The binder covers an exposed sheet on a bacterial cold shock domain-containing protein, where aromatic side chains lie among charged ones. It is an antibody Fv with a heavy chain (HC) and a light chain (LC). All structures and binding effects here are computed, not measured.

Target: MAELKDGKIKWFDEKKGYGFIIDENDDLIFLHFSAVPTGEIKNLKSGTPVKFNSELDGEVLRAKDVTFN

Starting binder: VH: QVQLVQSGAEVKKPGSSVKVSCKASGGTSDYYIIGWVRQAPGQGLEWVGSVINSDGTANYARKFQGRVTITADKSSNIAYMELTSLRFEDTAVYYCARYFHYYDEEDGTTYVFGMLVWGQGTTVTVSS VL: QSALTQPPSASGSPGQSVTISCTGTYNDDDDIDSISWYQQHAGKVPKLMIFEAKVRFSGVPDRFSGSKSGNTASLTVSGLQAEDEADYYCSSYDDSTKKWVFGGGTKLTVL

The two are predicted to dock like this:
């Protein structure tokens, strides 16, 4: 398994079902609720540390396999 | 990494048409949206319309419906904006911009956040 | 489909804070859901600064912040610097119609 990246929840909107992670390089990573286990969605508060994989989708990095401490 | 390069400046007479091109390069997505925004001298930004490159779906600002056609050639990654029945008021710099967006392939939802990558602009001058 | 109203100008001295408003005035039920803010220096292309009313795009300095209350979005520039002198535009995206509208722009002068 490739090493996960470190980041923090920048912002997440539970009603809209998306938000962003900010990584250590100040890059924004799009976060859709489907990348988060259903039981963990309430843990998506601003500033929460996360580990994640990402992939480039055009101009936007998107999060995959988000985990919490 | 994504770049947009637009066609060169145009000088047109009232009543004629102009077609501006916008070539996208450096992206990896099969799905993206090109918007068109104009700016008359000393004026603000005005959205003209957009096109989805993959299927050619276009949307237009009400002000331009009937005079504008926005298209995309997905094989070449070139979008076009054609404006007809030109008036002196159409004198402006015309920008193309690639949306900051996310396309969810599973359910077809597109999340749109802004206009991130801008072309250099194409000056269109309408004069007699 | 709402119009967005911005003040035509704003000014401040270096180090001060300036707030630029963006108010939807077309009807009371139009909400400013997806407000983005753009900076445009003279002769340059617009640059995306803020999206979703309050989220800074990568590389945008912390002194730029966005907020929203009701039908009004605001851009605040704190610690004003000479290079902040530019035109600032808000824009709203209506996902149901797939259309944008821009505010009229605010010329920010650093005194």
């Amino acid at each position: 398994m490739a090493e996960l990246k470190d980041g923090k929840i920048k912002w997440f909107d539970e009603k809209k079902g998306y938000g962003f992670i900010i990584d250590e390089n100040d890059d924004l990573i799009f976060l859709h609720f489907s990348a988060v286990p259903t039981g963990e969605i309430k843990n998506l508060k601003s500033g929460t540390p996360v580990k994640f994989n990402s992939e480039l989708d055009g101009e936007v990095l998107r999060a995959k396999d988000v985990t919490f401490n | 990494q994504v770049q947009l390069v637009q066609s060169g400046a145009e000088v047109k007479k009232p009543g004629s048409s102009v077609k501006v091109s916008c070539k996208a390069s450096g992206g990896t997505s099969d799905y993206y949206i090109i918007g068109w925004v104009r700016q008359a001298p000393g004026q603000g930004l005005e959205w003209v319309g957009s096109v989805i490159n993959s299927d050619g779906t276009a949307n237009y600002a009400r002000k331009f419906q009937g005079r504008v056609t926005i298209t995309a050639d997905k094989s070449s990654n070139i979008a076009y904006m054609e404006l007809t029945s030109l008036r002196f008021e159409d004198t402006a710099v015309y920008y193309c911009a690639r949306y900051f967006h996310y396309y969810d392939e599973e359910d077809g939802t597109t999340y749109v956040f802004g206009m991130l990558v801008w072309g250099q602009g194409t000056t269109v001058t309408v004069s007699s | 489909q709402s119009a967005l109203t911005q003040p035509p100008s704003a000014s401040g001295s270096p180090g001060q804070s300036v707030t630029i408003s963006c108010t939807g005035t077309y009807n009371d039920d139009d909400d400013i859901d997806s407000i983005s803010w753009y900076q445009q220096h003279a002769g340059k292309v617009p640059k995306l600064m803020i999206f979703e009313a309050k989220v800074r795009f990568s590389g945008v300095p912390d002194r730029f912040s966005g907020s929203k209350s009701g039908n009004t979005a605001s851009l605040t520039v704190s610690g004003l610097q000479a290079e902040d002198e530019a035109d600032y535009y808000c824009s709203s995206y209506d996902d149901s119609t797939k259309k944008w509208v821009f505010g009229g722009g605010t010329k920010l002068t650093v005194l």

Numbering is sequential along each chain. Binder residues are marked HC or LC, and unmarked residues are the target's. Initially, HC CDR3 lies over Y18, F20, F30 and H32, while LC CDR2 meets W11, K16 and L28. Each mutant is compared with the parent sequence, the best design so far.

## Mutant 1: LC 58

With LC S58->N, the binder is predicted to bind just as tightly. The CDR2 serine hydrogen-bonds to the backbone of D26 and L28. Asparagine keeps the L28 bond and rests against D27 and L28, while HC R98 loses its salt bridge to E59. The exchanges may cancel, and the parent stays.

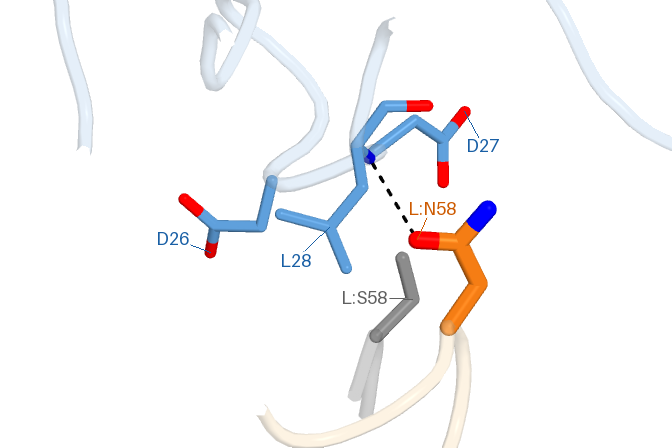
LC S58->N near D26, D27 and L28, with the old side chain gray, the new one orange and target residues blue. The close-ups each come from a single predicted structure, whose polar contacts are dashed; only those that persist from model to model count as bonds in the text.

## Mutant 2: HC 28 and LC 55

Relative to the parent, HC T28->N / LC V55->F seems to disfavor complex formation. HC T28 only grazes L56 and G58, whereas LC V55 sits against K10 and W11. A ring might crowd that spot, but the mutant has no reliable pose and neither change is tested alone. Both are dropped.

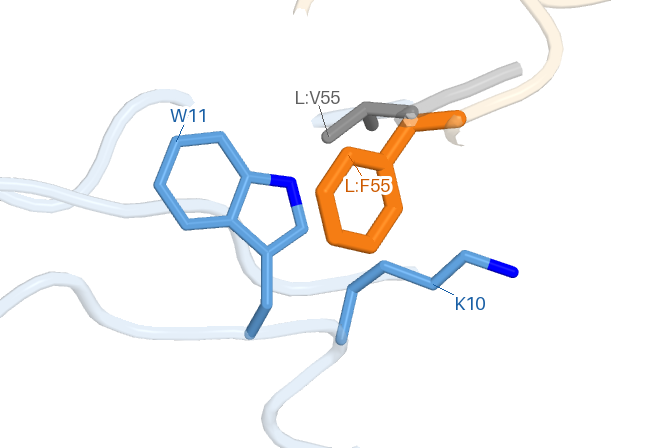
LC V55->F beside K10 and W11.

## Mutant 3: HC 99 and 103

HC Y99->N / HC Y103->N has no predicted effect on binding. These CDR3 tyrosines are marginal, the first skimming E59 and the second D57 and R62. The asparagines remain marginal, suggesting that neither ring supplies much. The parent stays.

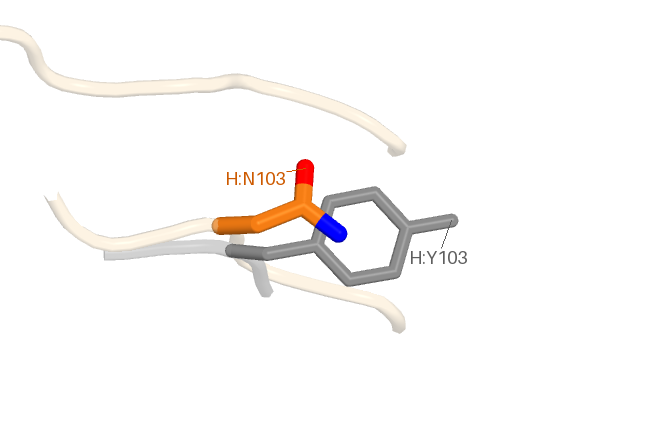
HC Y103->N, with no target residue near enough to draw.

## Mutant 4: HC 100 and 104

With HC F100->W / HC D104->F, the binder is predicted to bind more tightly. The larger ring at HC 100 keeps F20 and V60 and also reaches L28. At HC 104, an aspartate that hardly meets H32 becomes a ring lying against F30, H32 and R62. Both plausibly bury more of the sheet, though their shares cannot be separated. This becomes the parent.

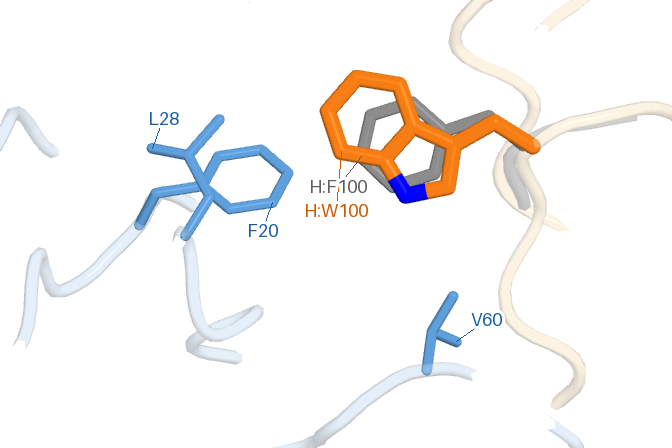
HC F100->W among F20, L28 and V60.

## Mutant 5: LC 55

LC V55->L seems to leave complex formation unaffected. Leucine leans on W11 as valine does, while LC E52 loses its packing there. Either aliphatic side chain apparently suits the site, and valine stays.

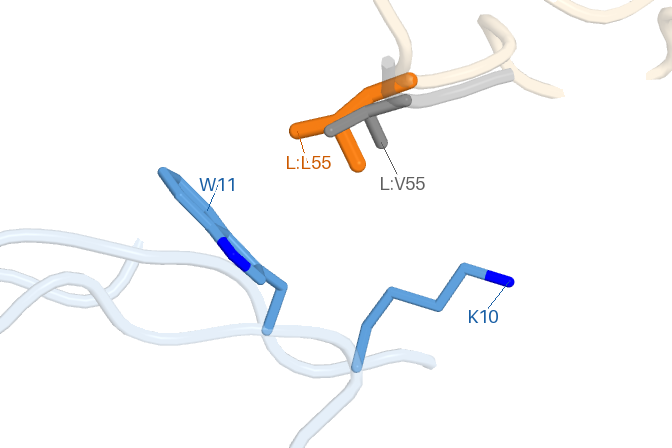
LC V55->L beside K10 and W11.

## Mutant 6: HC 27 and 28

HC G27->E / HC T28->G is computed to be unfavorable. In CDR1, HC 27 has no lasting contact before or after, and HC 28 loses its faint touch on L56 and G58. LC K54 gains packing on W11. These contacts do not explain the decline, although moving a glycine could alter the loop's shape. The pair is dropped.

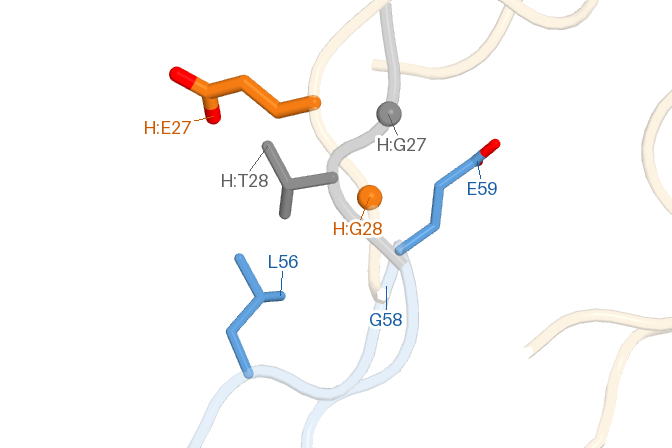
HC G27->E / HC T28->G near L56, G58 and E59.

## Mutant 7: HC 111

With HC Y111->F, the binder is predicted to bind far less tightly. The CDR3 tyrosine nestles against Y18, F30 and H32 and hydrogen-bonds to H32. Removing only its hydroxyl leaves no dependable pose, so that group may help seat the ring or organize the loop. Tyrosine stays.

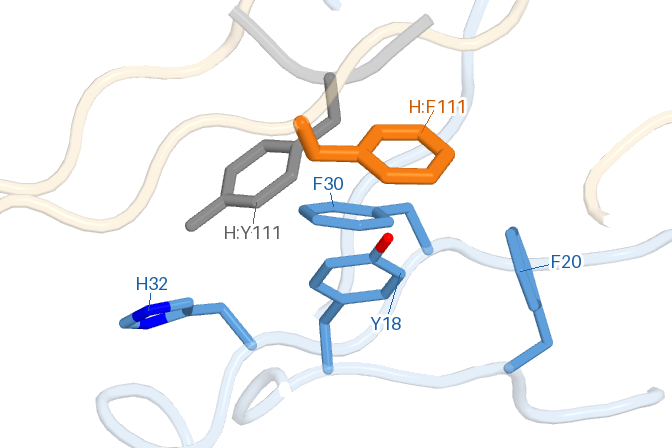
HC Y111->F among Y18, F20, F30 and H32.

## Mutant 8: HC 104

Relative to the parent, HC F104->Y seems to leave complex formation unchanged. Tyrosine keeps H32 but trades F30 and R62 for S34. This edge of the site appears to accept either ring, and phenylalanine is retained.

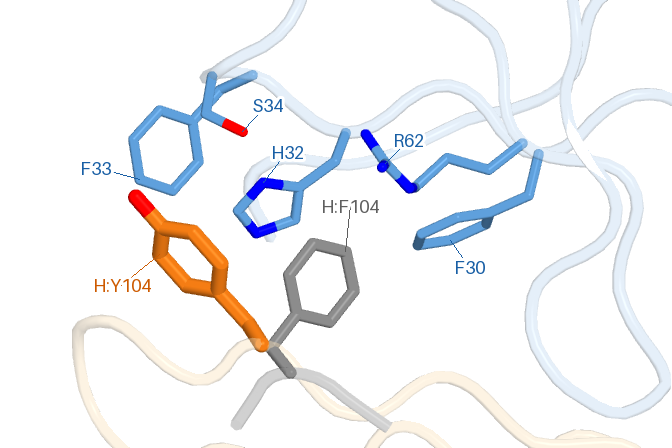
HC F104->Y near F30, H32, S34 and R62.

## Mutant 9: HC 103

For HC Y103->Q, the prediction is no effect. Glutamine gives up the tyrosine's faint contact with D57 and R62. Elsewhere, HC Y102 gains a hydrogen bond to D57 and HC E106 a salt bridge to R62, while HC V2 leaves E59. New polar contacts need not bring a net gain, and the parent stays.

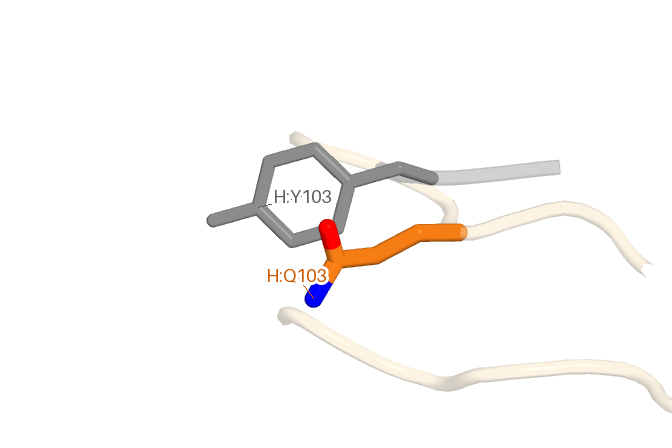
HC Y103->Q, with no target residue in drawing range.

## Mutant 10: HC 113

With HC F113->N, the binder is expected to bind far less tightly. Phenylalanine sits against Y18, F20 and F30, at the center of the aromatic patch. A small amide probably cannot cover those rings, and no trustworthy pose emerges. The change is discarded.

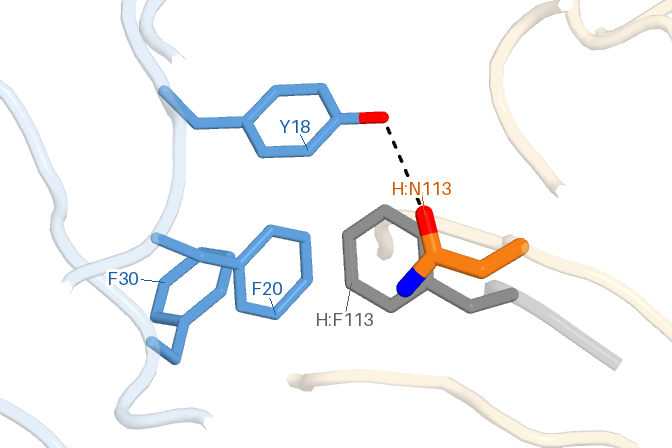
HC F113->N facing Y18, F20 and F30.

## Mutant 11: HC 29 and LC 33

HC S29->A / LC D33->Y seems to leave complex formation unaffected. The serine only brushes G58, whereas alanine contacts E59 and hydrogen-bonds to it through the backbone. In LC CDR1, tyrosine forfeits the aspartate's salt bridge to K16. The shifts elsewhere repeat those of mutant 9. Gains and losses may balance, and neither change is kept.

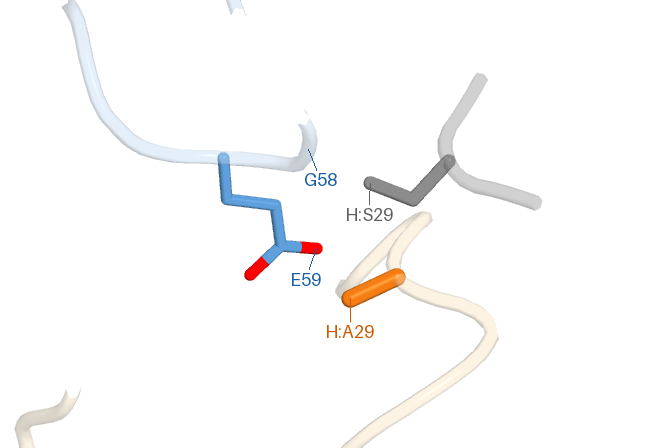
HC S29->A near G58 and E59.

## Mutant 12: HC 29 and 102

HC S29->D / HC Y102->N is predicted to be strongly unfavorable, and its pose is uncertain. HC Y102 spans F20, F30, D57 and V60, so losing its ring is a likely cause. However, aspartate at HC 29 could also be repelled by nearby E59. Both changes are dropped.

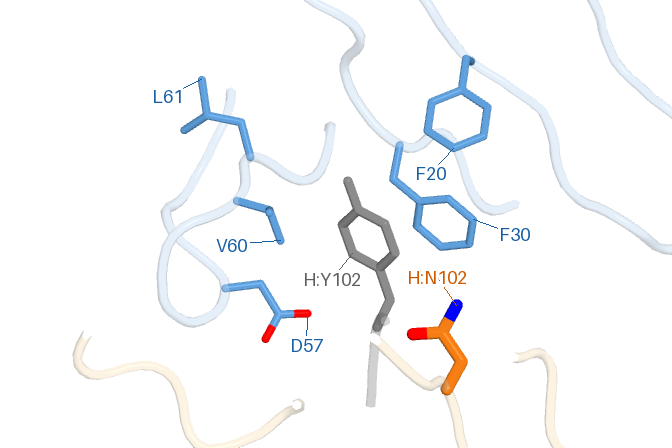
HC Y102->N laid onto the parent's pose, near F20, F30, D57 and V60.

## Mutant 13: HC 101

With HC H101->Q, the binder is predicted to bind more tightly. Both side chains merely skim V60, so the effect may be indirect. The D57 and R62 contacts of mutant 9 reappear, and the LC G59 backbone bonds to D26. HC V2 leaves E59, and HC Y111 loses H32, so that hydrogen bond alone is unlikely to explain mutant 7. The contacts give no clear cause, but this becomes the parent.

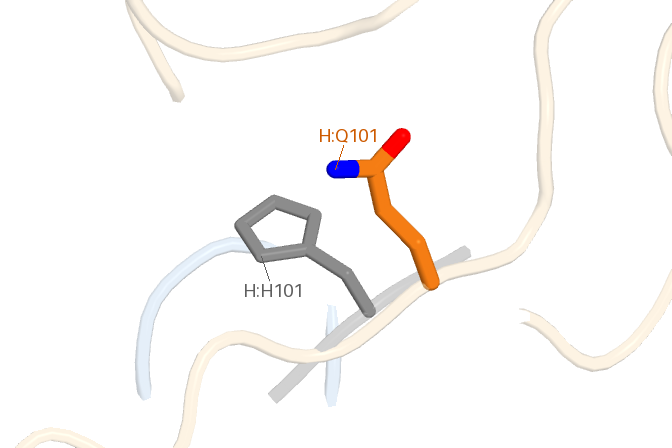
HC H101->Q, with no target residue close enough to show.

## Mutant 14: LC 54 and 56

Relative to the parent, LC K54->F / LC R56->Q seems to favor complex formation. Phenylalanine packs against W11, which the lysine hardly reaches. Glutamine replaces a positive charge close to K10 with a hydrogen bond to it. Elsewhere, LC E52 gains packing on K16 and HC D107 bonds to H32, while HC W100 leaves L28. Ring packing and relief of repulsion could both contribute, and the pair is carried forward.

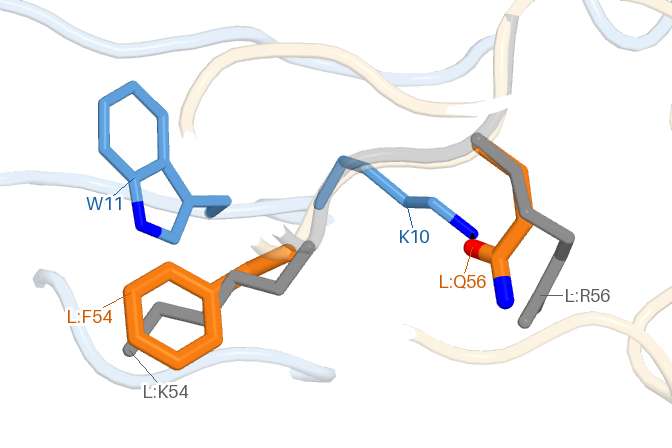
LC K54->F / LC R56->Q beside K10 and W11.

## Mutant 15: LC 52

LC E52->D is computed to be unfavorable. Glutamate lies against W11, K16 and Y18, with a salt bridge to K16 and a hydrogen bond to Y18. Aspartate keeps W11 and the Y18 bond but loses K16, and contacts with K10, H32 and E59 lapse elsewhere. The charge is the same, so reach probably matters. Glutamate stays.

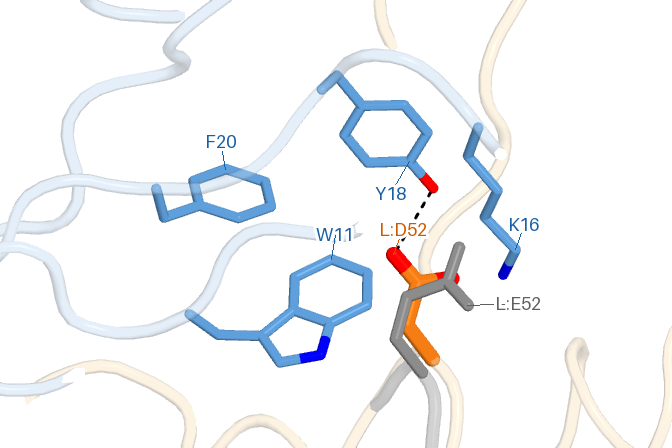
LC E52->D near W11, K16 and Y18.

## Mutant 16: HC 99

With HC Y99->I, the binder is predicted to bind more tightly. Tyrosine has no persistent contact here, and isoleucine only grazes E59. HC W100 gains a hydrogen bond to the E59 backbone, while the bonds from HC T28 to E59 and HC D107 to H32 disappear. Isoleucine may reposition its neighbor, though the contacts do not settle this. The change is kept.

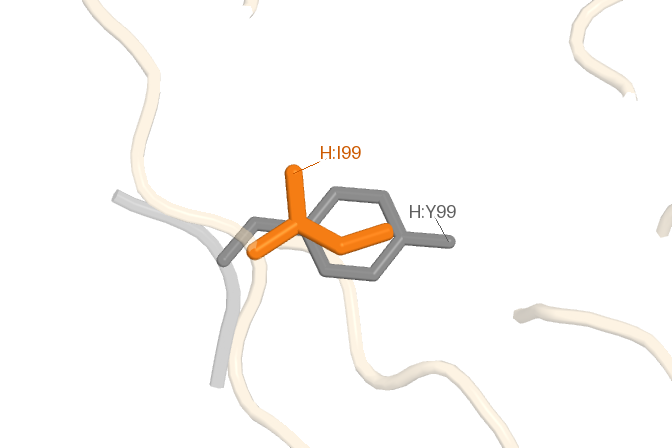
HC Y99->I, with no target residue near enough to appear.

## What the target wants

The best design carries HC Y99->I / HC F100->W / HC H101->Q / HC D104->F / LC K54->F / LC R56->Q. It is predicted to bind far better than the starting binder, with a confidently modelled interface.

Final binder: VH: QVQLVQSGAEVKKPGSSVKVSCKASGGTSDYYIIGWVRQAPGQGLEWVGSVINSDGTANYARKFQGRVTITADKSSNIAYMELTSLRFEDTAVYYCARIWQYYFEEDGTTYVFGMLVWGQGTTVTVSS VL: QSALTQPPSASGSPGQSVTISCTGTYNDDDDIDSISWYQQHAGKVPKLMIFEAFVQFSGVPDRFSGSKSGNTASLTVSGLQAEDEADYYCSSYDDSTKKWVFGGGTKLTVL

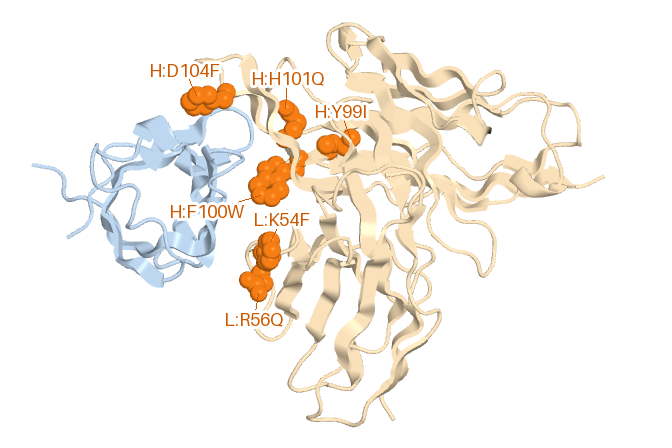
The whole final complex, with the target pale blue, the binder pale orange and side chains that differ from the start as orange spheres.

The predictions favor aromatic cover over Y18, F20 and F30. The clearest needs are phenylalanine at HC 113 and tyrosine, hydroxyl included, at HC 111. HC W100 and HC Y102 extend that cover, though neither is tested alone, and HC 104 accepts phenylalanine or tyrosine. Isoleucine at HC 99 and glutamine at HC 101 appear to help largely indirectly, while HC 103 tolerates smaller polar residues.

Around K10, W11 and K16, the models favor glutamate at LC 52, valine or leucine at LC 55, and a ring at LC 54 together with a neutral amide at LC 56. At the rim, HC R98 pairs with E59, HC E106 with R62 and LC D33 with K16.

The predictions argue against replacing central rings with small polar groups or shortening the acid that reaches K16. With less certainty, since the changes came in pairs, they discourage positive charge beside K10, a ring at LC 55 and the combination HC G27->E / HC T28->G.